# Side-chain swaps in a nanobody against an EVE domain protein

The target is an EVE domain-containing protein, possibly one domain of a longer chain, from a Candidatus Bathyarchaeota archaeon. Its site is a largely acidic helix and a neighboring patch of charged and aromatic residues.

Target sequence: MTSSSPPKNYVLRIVKEEWCQRVFSTKRYFPGVPRRWNPGDMIFLVHKVGKADSLIGYGVIEEFVEKEELPEDERRVCEEMGWRGVIVFNELYKIDPPVPVKDTILSAVEARGKYLHGYPLTDEQVESILRTVKAKVSLKEAR

Starting nanobody: EVQLVESGGGVVQPGGSLRLSCVASRIQYGLQFIAWYRQTPGNQRDWLATIEWAVKRLYADSVKGRFTVSRDNAKNTVYLQMNSLRPEDTALYYCRDGPNDYWGQGTLVTVSS

The predicted pose of the binder on its target:
């Protein structure tokens, strides 16, 4: 049963194409923004495709590993980059072709890029975005 | 799956130099996040250096100024240049793809007169 709830799901941007590849190959994302990353909550992944911020995937959080619990090579990079640790996805789906953010309820978000990063979503907003995506494309589960 | 292969180890005198190489069997995810570690018998692997897609190069204090990590994208290869080598640098050297938790088999460096 769905219910109205405070925002607990998020949009996260990926700036570099290589990091997009890494996220889908590893099911891991290194967040810099200070949010609660709870198991079962959802993340929409956005990357700029041409001139448009576009949904390239979404995933269900399995766990968040604090940087202090990571192997030293990863922990050191987190410290240098301002990343707080790593989100591990249980389920991760690629949206191909990407769906422009402007085609979803996120079209009302004024700021591009920066303000979209870490933007909070209610369960109801997640359902709305998923309906839009599923109407436009088939989802492919990442390995 | 990805396999990492280190090479370039050998015997060198104190004060000498060696260049280690780390090659991945696949290029599709690239060598975006590669670290170098070393290990002596009976000890944990010690982190030495990390290169994150040419954005950051990080070093342990024990090797800072003597070791340099770099990447050649055309060859899909990460290097560890080791200068001013000391007997305590004698170890088995590994490269690691951190996010994927892949390790190579290691290459032995012996610093001895």

Residues are numbered sequentially along each chain, not by an antibody scheme. All structures and effects here come from prediction, with no binding measured. Each design makes two swaps in the parent sequence, the best nanobody so far.

## N100G and D101G

In the binder's CDR3, Asn100 grazes target Ser25 and Thr26, while Asp101 has no steady contact. What does removing both side chains do?

Predicted affinity increases greatly, and this becomes the parent sequence. Both glycines lightly touch target Arg28, and binder Tyr29 gains packing on Gln21, Arg22 and Ser25, although binder Glu52 loses its bonds to Trp19 and Arg22. A more flexible loop may let the nanobody settle differently.

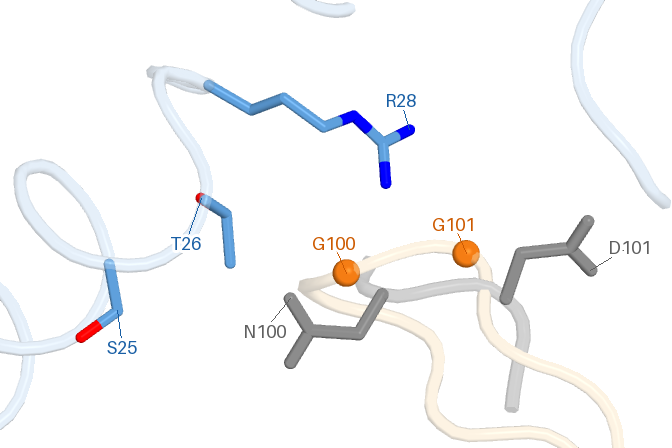
N100G and D101G, with old side chains gray, new ones orange, and target Ser25, Thr26 and Arg28 blue. These views use one predicted model apiece and draw its polar contacts as dashes; the text goes by what most predictions agree on, which may be fewer bonds.

## W53M and G98V

Binder Trp53 in CDR2 packs against target Trp19, Val77, Met81 and Trp83, and the Gly98 backbone in CDR3 hydrogen-bonds to Arg28. How do methionine and valine fare?

The pair is computed to be strongly unfavorable, so the parent sequence stays. No reliable pose emerges. Methionine may cover the hydrophobic patch poorly, or valine may bring greasy bulk near the acidic helix.

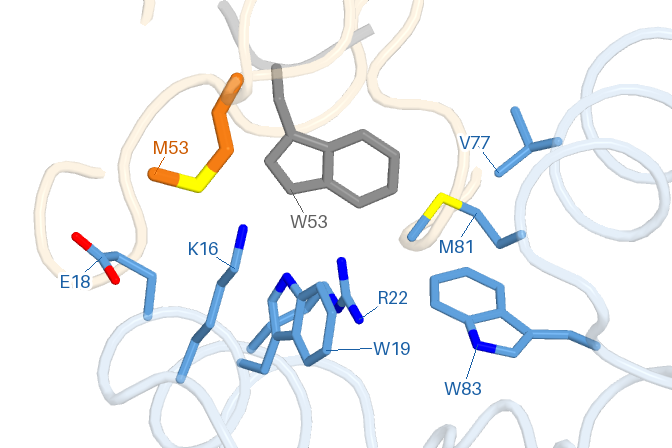
W53M near target Trp19, Val77, Met81 and Trp83.

## L58H and G100Q

Binder Leu58 in CDR2 brushes target Arg76 and Glu80, and Gly100 brushes Thr26 and Arg28. What do polar side chains offer here?

They are expected to hurt badly and are dropped. The placement becomes uncertain. Neither old contact is substantial, but glutamine might restrict a loop that favors glycine.

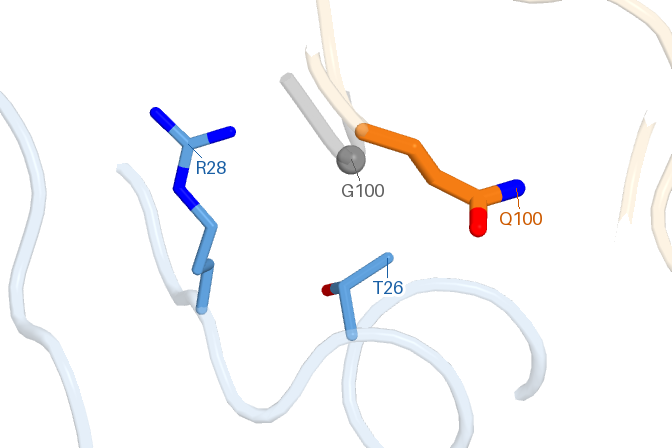
G100Q near target Thr26 and Arg28.

## T50S and R96I

Binder Thr50 in CDR2 skims target Asp73. Arg96 in CDR3 packs on Pro71 and Glu74 and forms salt bridges with Asp73 and Glu74. What follows from serine and isoleucine?

Predicted affinity decreases steeply, and neither is kept. The model cannot place this design confidently. Isoleucine offers the two carboxylates no polar partner, a likely cause.

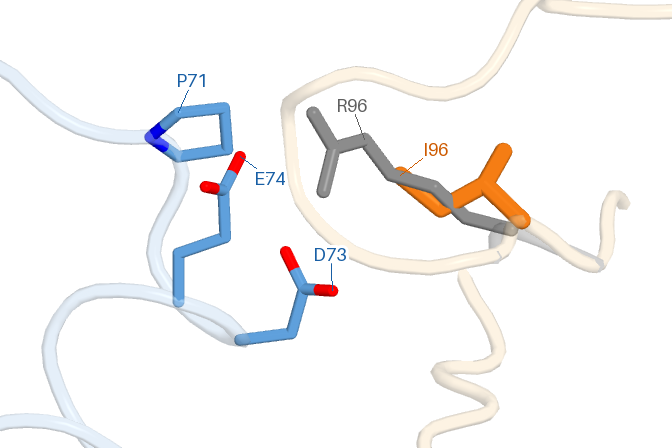
R96I overlaid on the parent pose, with target Pro71, Asp73 and Glu74.

## F33Y and L58F

Binder Phe33 in CDR1 rests on target Glu74 and Val77, while Leu58 only grazes Arg76 and Glu80. How does enlarging both play out?

This design is computed to be highly unfavorable and is set aside. With no dependable pose, crowding by the added hydroxyl or ring is only a guess.

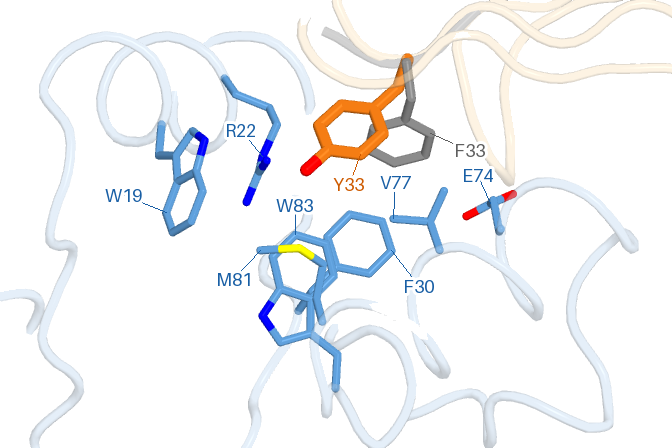
F33Y overlaid on the parent pose, near target Glu74, Val77 and Trp83.

## E52D and R96A

Binder Glu52 in CDR2 packs on target Val77, and Arg96 pairs with Asp73 and Glu74. What if both are shortened?

The swaps are expected to hurt severely, leaving the parent sequence unchanged. No clear binding mode remains. Like isoleucine, alanine cannot bond to the acidic pair, though Asp52 may share the blame.

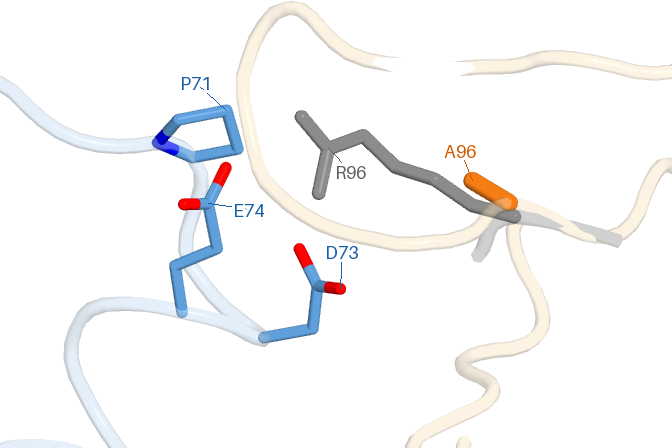
R96A overlaid on the parent pose, with target Pro71, Asp73 and Glu74.

## A35S and G100I

Binder Ala35 in CDR1 packs on target Asp73, and Gly100 lies lightly against Thr26 and Arg28. What do a hydroxyl and a branched side chain bring?

A large decrease in predicted affinity rules the pair out. The pose is unresolved. Isoleucine may stiffen or crowd the loop, but serine's part is unknown.

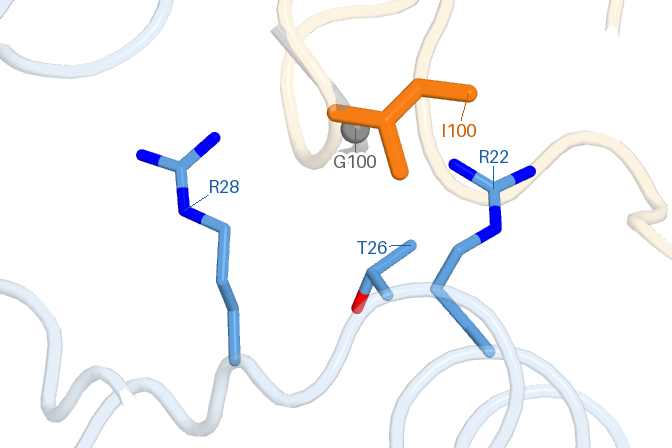
G100I near target Arg22, Thr26 and Arg28.

## F33G and G101V

Binder Phe33 contacts target Glu74 and Val77, while Gly101 just reaches Arg28. What happens when one loses its side chain and the other gains one?

The exchange is computed to be very unfavorable and is discarded. No convincing complex forms. Glycine gives up the packing on Val77, and valine could constrain CDR3.

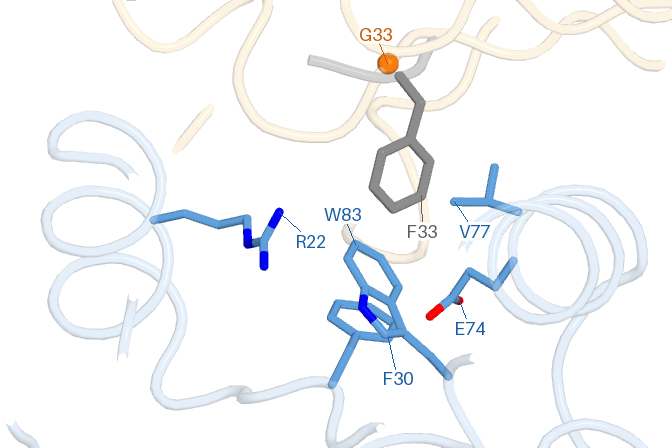
F33G overlaid on the parent pose, near target Glu74 and Val77.

## W53E and G98T

Binder Trp53 covers target Trp19, Val77, Met81 and Trp83, and the Gly98 backbone bonds to Arg28. What is the effect of two polar replacements?

Predicted affinity increases, and both enter the parent sequence. Glu53 forms a salt bridge with target Lys16, despite nearby Glu18. Thr98 hydrogen-bonds to Asp73 and packs on Asp73, Glu74 and Val77. Binder Phe33 shifts from Glu74 to Met81 and Trp83, perhaps compensating for the tryptophan. Either swap could drive the gain.

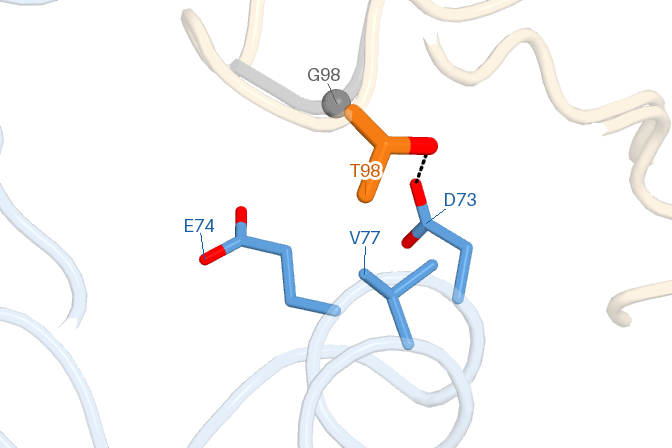
G98T near target Asp73, Glu74 and Val77.

## Y29F and T98V

Binder Tyr29 in CDR1 lies across target Gln21, Arg22, Ser25 and Thr26, and Thr98 hydrogen-bonds to Asp73. How much do their hydroxyls matter?

Removing them is expected to hurt greatly, so both stay. The pose becomes unreliable. Valine resembles threonine in shape but cannot bond to Asp73, a plausible cost, and Tyr29's hydroxyl may also suit its polar surroundings.

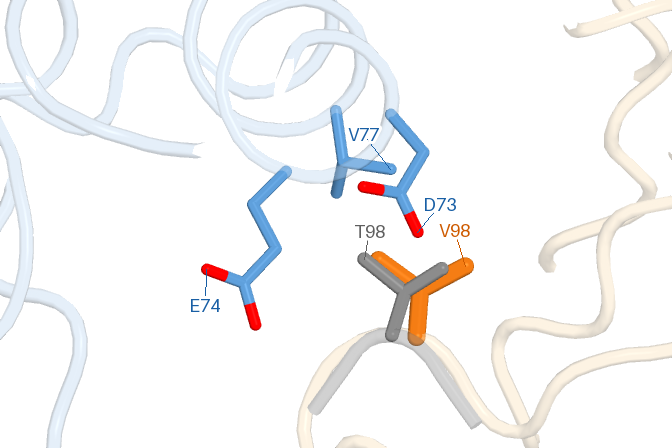
T98V near target Asp73, Glu74 and Val77.

## T50H and G100I

Binder Thr50 skims target Asp73 and Val77, and the Gly100 backbone now hydrogen-bonds to Arg28. What does added bulk do?

Predicted affinity decreases sharply, and the parent sequence stands. The model finds no trustworthy arrangement. Isoleucine may disturb the backbone geometry needed to reach Arg28, or histidine may crowd the helix.

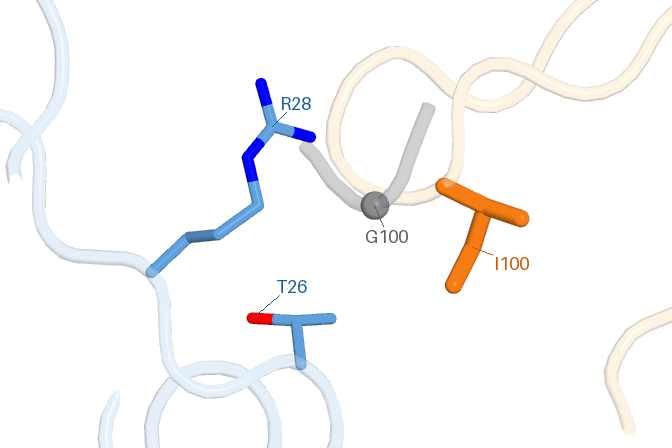
G100I near target Thr26 and Arg28.

## F33L and E53D

Binder Phe33 packs on target Val77, Met81 and Trp83, while Glu53 pairs with Lys16 close to Glu18. How do smaller, chemically similar residues compare?

They are computed to be strongly unfavorable and are not adopted. Leu33 retains only Val77, and Asp53 loses the salt bridge while staying near Glu18's like charge. Binder Gln32 gains packing on Glu18 and Arg22, but Tyr37 loses a hydrogen bond to the Glu72 backbone. Shorter reach probably explains the decline.

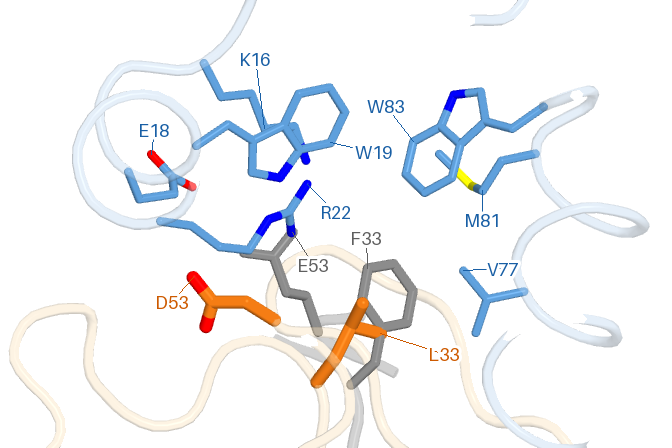
F33L and E53D near target Lys16, Glu18, Val77, Met81 and Trp83.

## Y29V and P99T

Binder Tyr29 spans target Gln21, Arg22, Ser25 and Thr26. Pro99 in CDR3 packs on Arg22, its backbone bonding to Arg28. What comes of replacing both rings?

This is expected to hurt considerably and is not retained. The docking is uncertain. Small branched side chains may cover too little surface around Arg22.

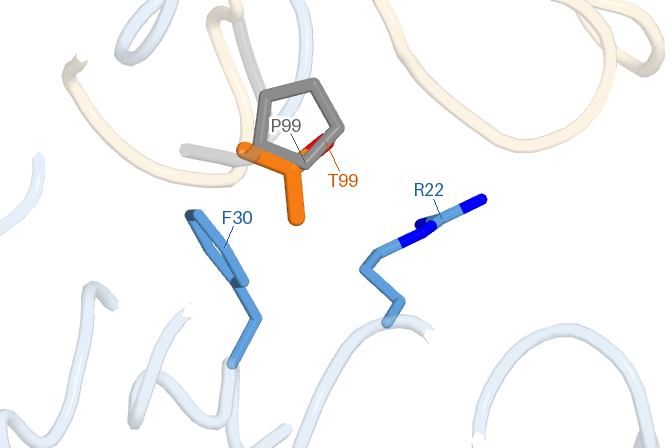
P99T near target Arg22 and Phe30.

## R96H and P99F

Binder Arg96 packs on target Pro71 and forms salt bridges with Asp73 and Glu74, while Pro99 contacts Arg22 and Arg28. How do aromatic rings perform here?

The pair is computed to be favorable and joins the parent sequence. His96 keeps the packing and hydrogen-bonds to both acids, suggesting that salt bridges are not essential. Phe99 keeps proline's contacts and adds Phe30, Val77 and Trp83, plausibly filling a hydrophobic patch. Binder Trp103 gains Pro71, while Phe33 releases Met81 and Trp83. Neither swap can be credited alone.

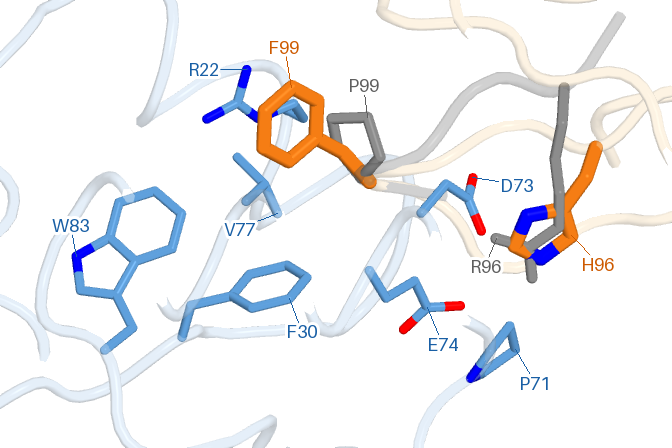
R96H and P99F near target Phe30, Pro71, Asp73, Glu74, Val77 and Trp83.

## F33I and G100D

Binder Phe33 now touches only target Val77, and the Gly100 backbone bonds to Arg28. What do isoleucine and aspartate make of these sites?

Predicted affinity decreases markedly, so neither is carried forward. No pose is well supported. Aspartate could in principle pair with Arg28, but losing glycine's flexibility or phenylalanine's flat ring may cost more.

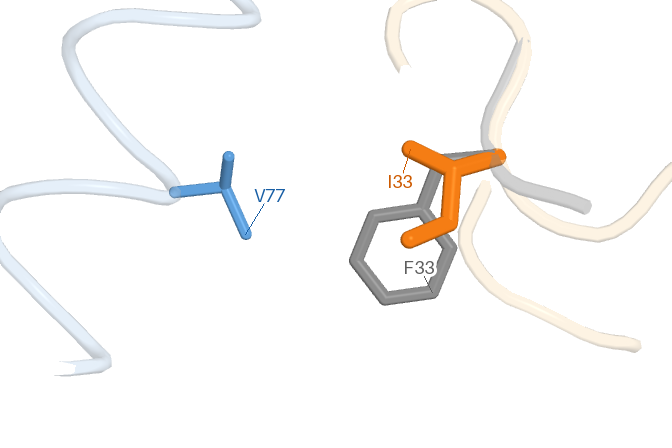
F33I overlaid on the parent pose, with target Val77.

## The final design and its target

The best design combines W53E, R96H, G98T, P99F, N100G and D101G. Its interface is confidently modelled, and its predicted affinity is far above that of the start.

Final nanobody: EVQLVESGGGVVQPGGSLRLSCVASRIQYGLQFIAWYRQTPGNQRDWLATIEEAVKRLYADSVKGRFTVSRDNAKNTVYLQMNSLRPEDTALYYCHDTFGGYWGQGTLVTVSS

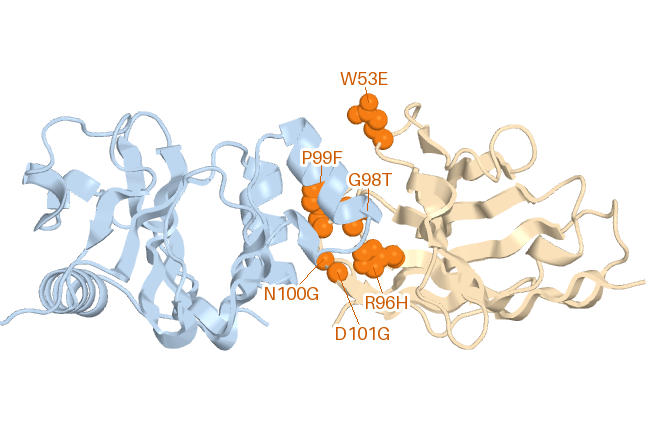
The final complex, with the target pale blue, the binder pale orange and changed side chains as orange spheres.

The predictions favor hydrogen-bonding partners for target Asp73 and Glu74, supplied by binder His96 and Thr98, with framework Tyr37 also bonding to Asp73. Binder Lys56 pairs with Glu80, and Ala35, Trp47 and Trp103 pack along the same stretch of target. Aromatic side chains carry much of the rest: Tyr29 over target Gln21, Arg22, Ser25 and Thr26, Phe33 on Val77, and Phe99 against Arg22, Phe30, Val77 and Trp83. Target Arg28 is held by the binder's backbone at 99 and 100.

Because the swaps come in pairs, each caution is an inference. The predictions favor keeping Tyr29, Phe33 and the glycines at 100 and 101, and avoiding aspartate at 53 and purely nonpolar side chains at 96 and 98.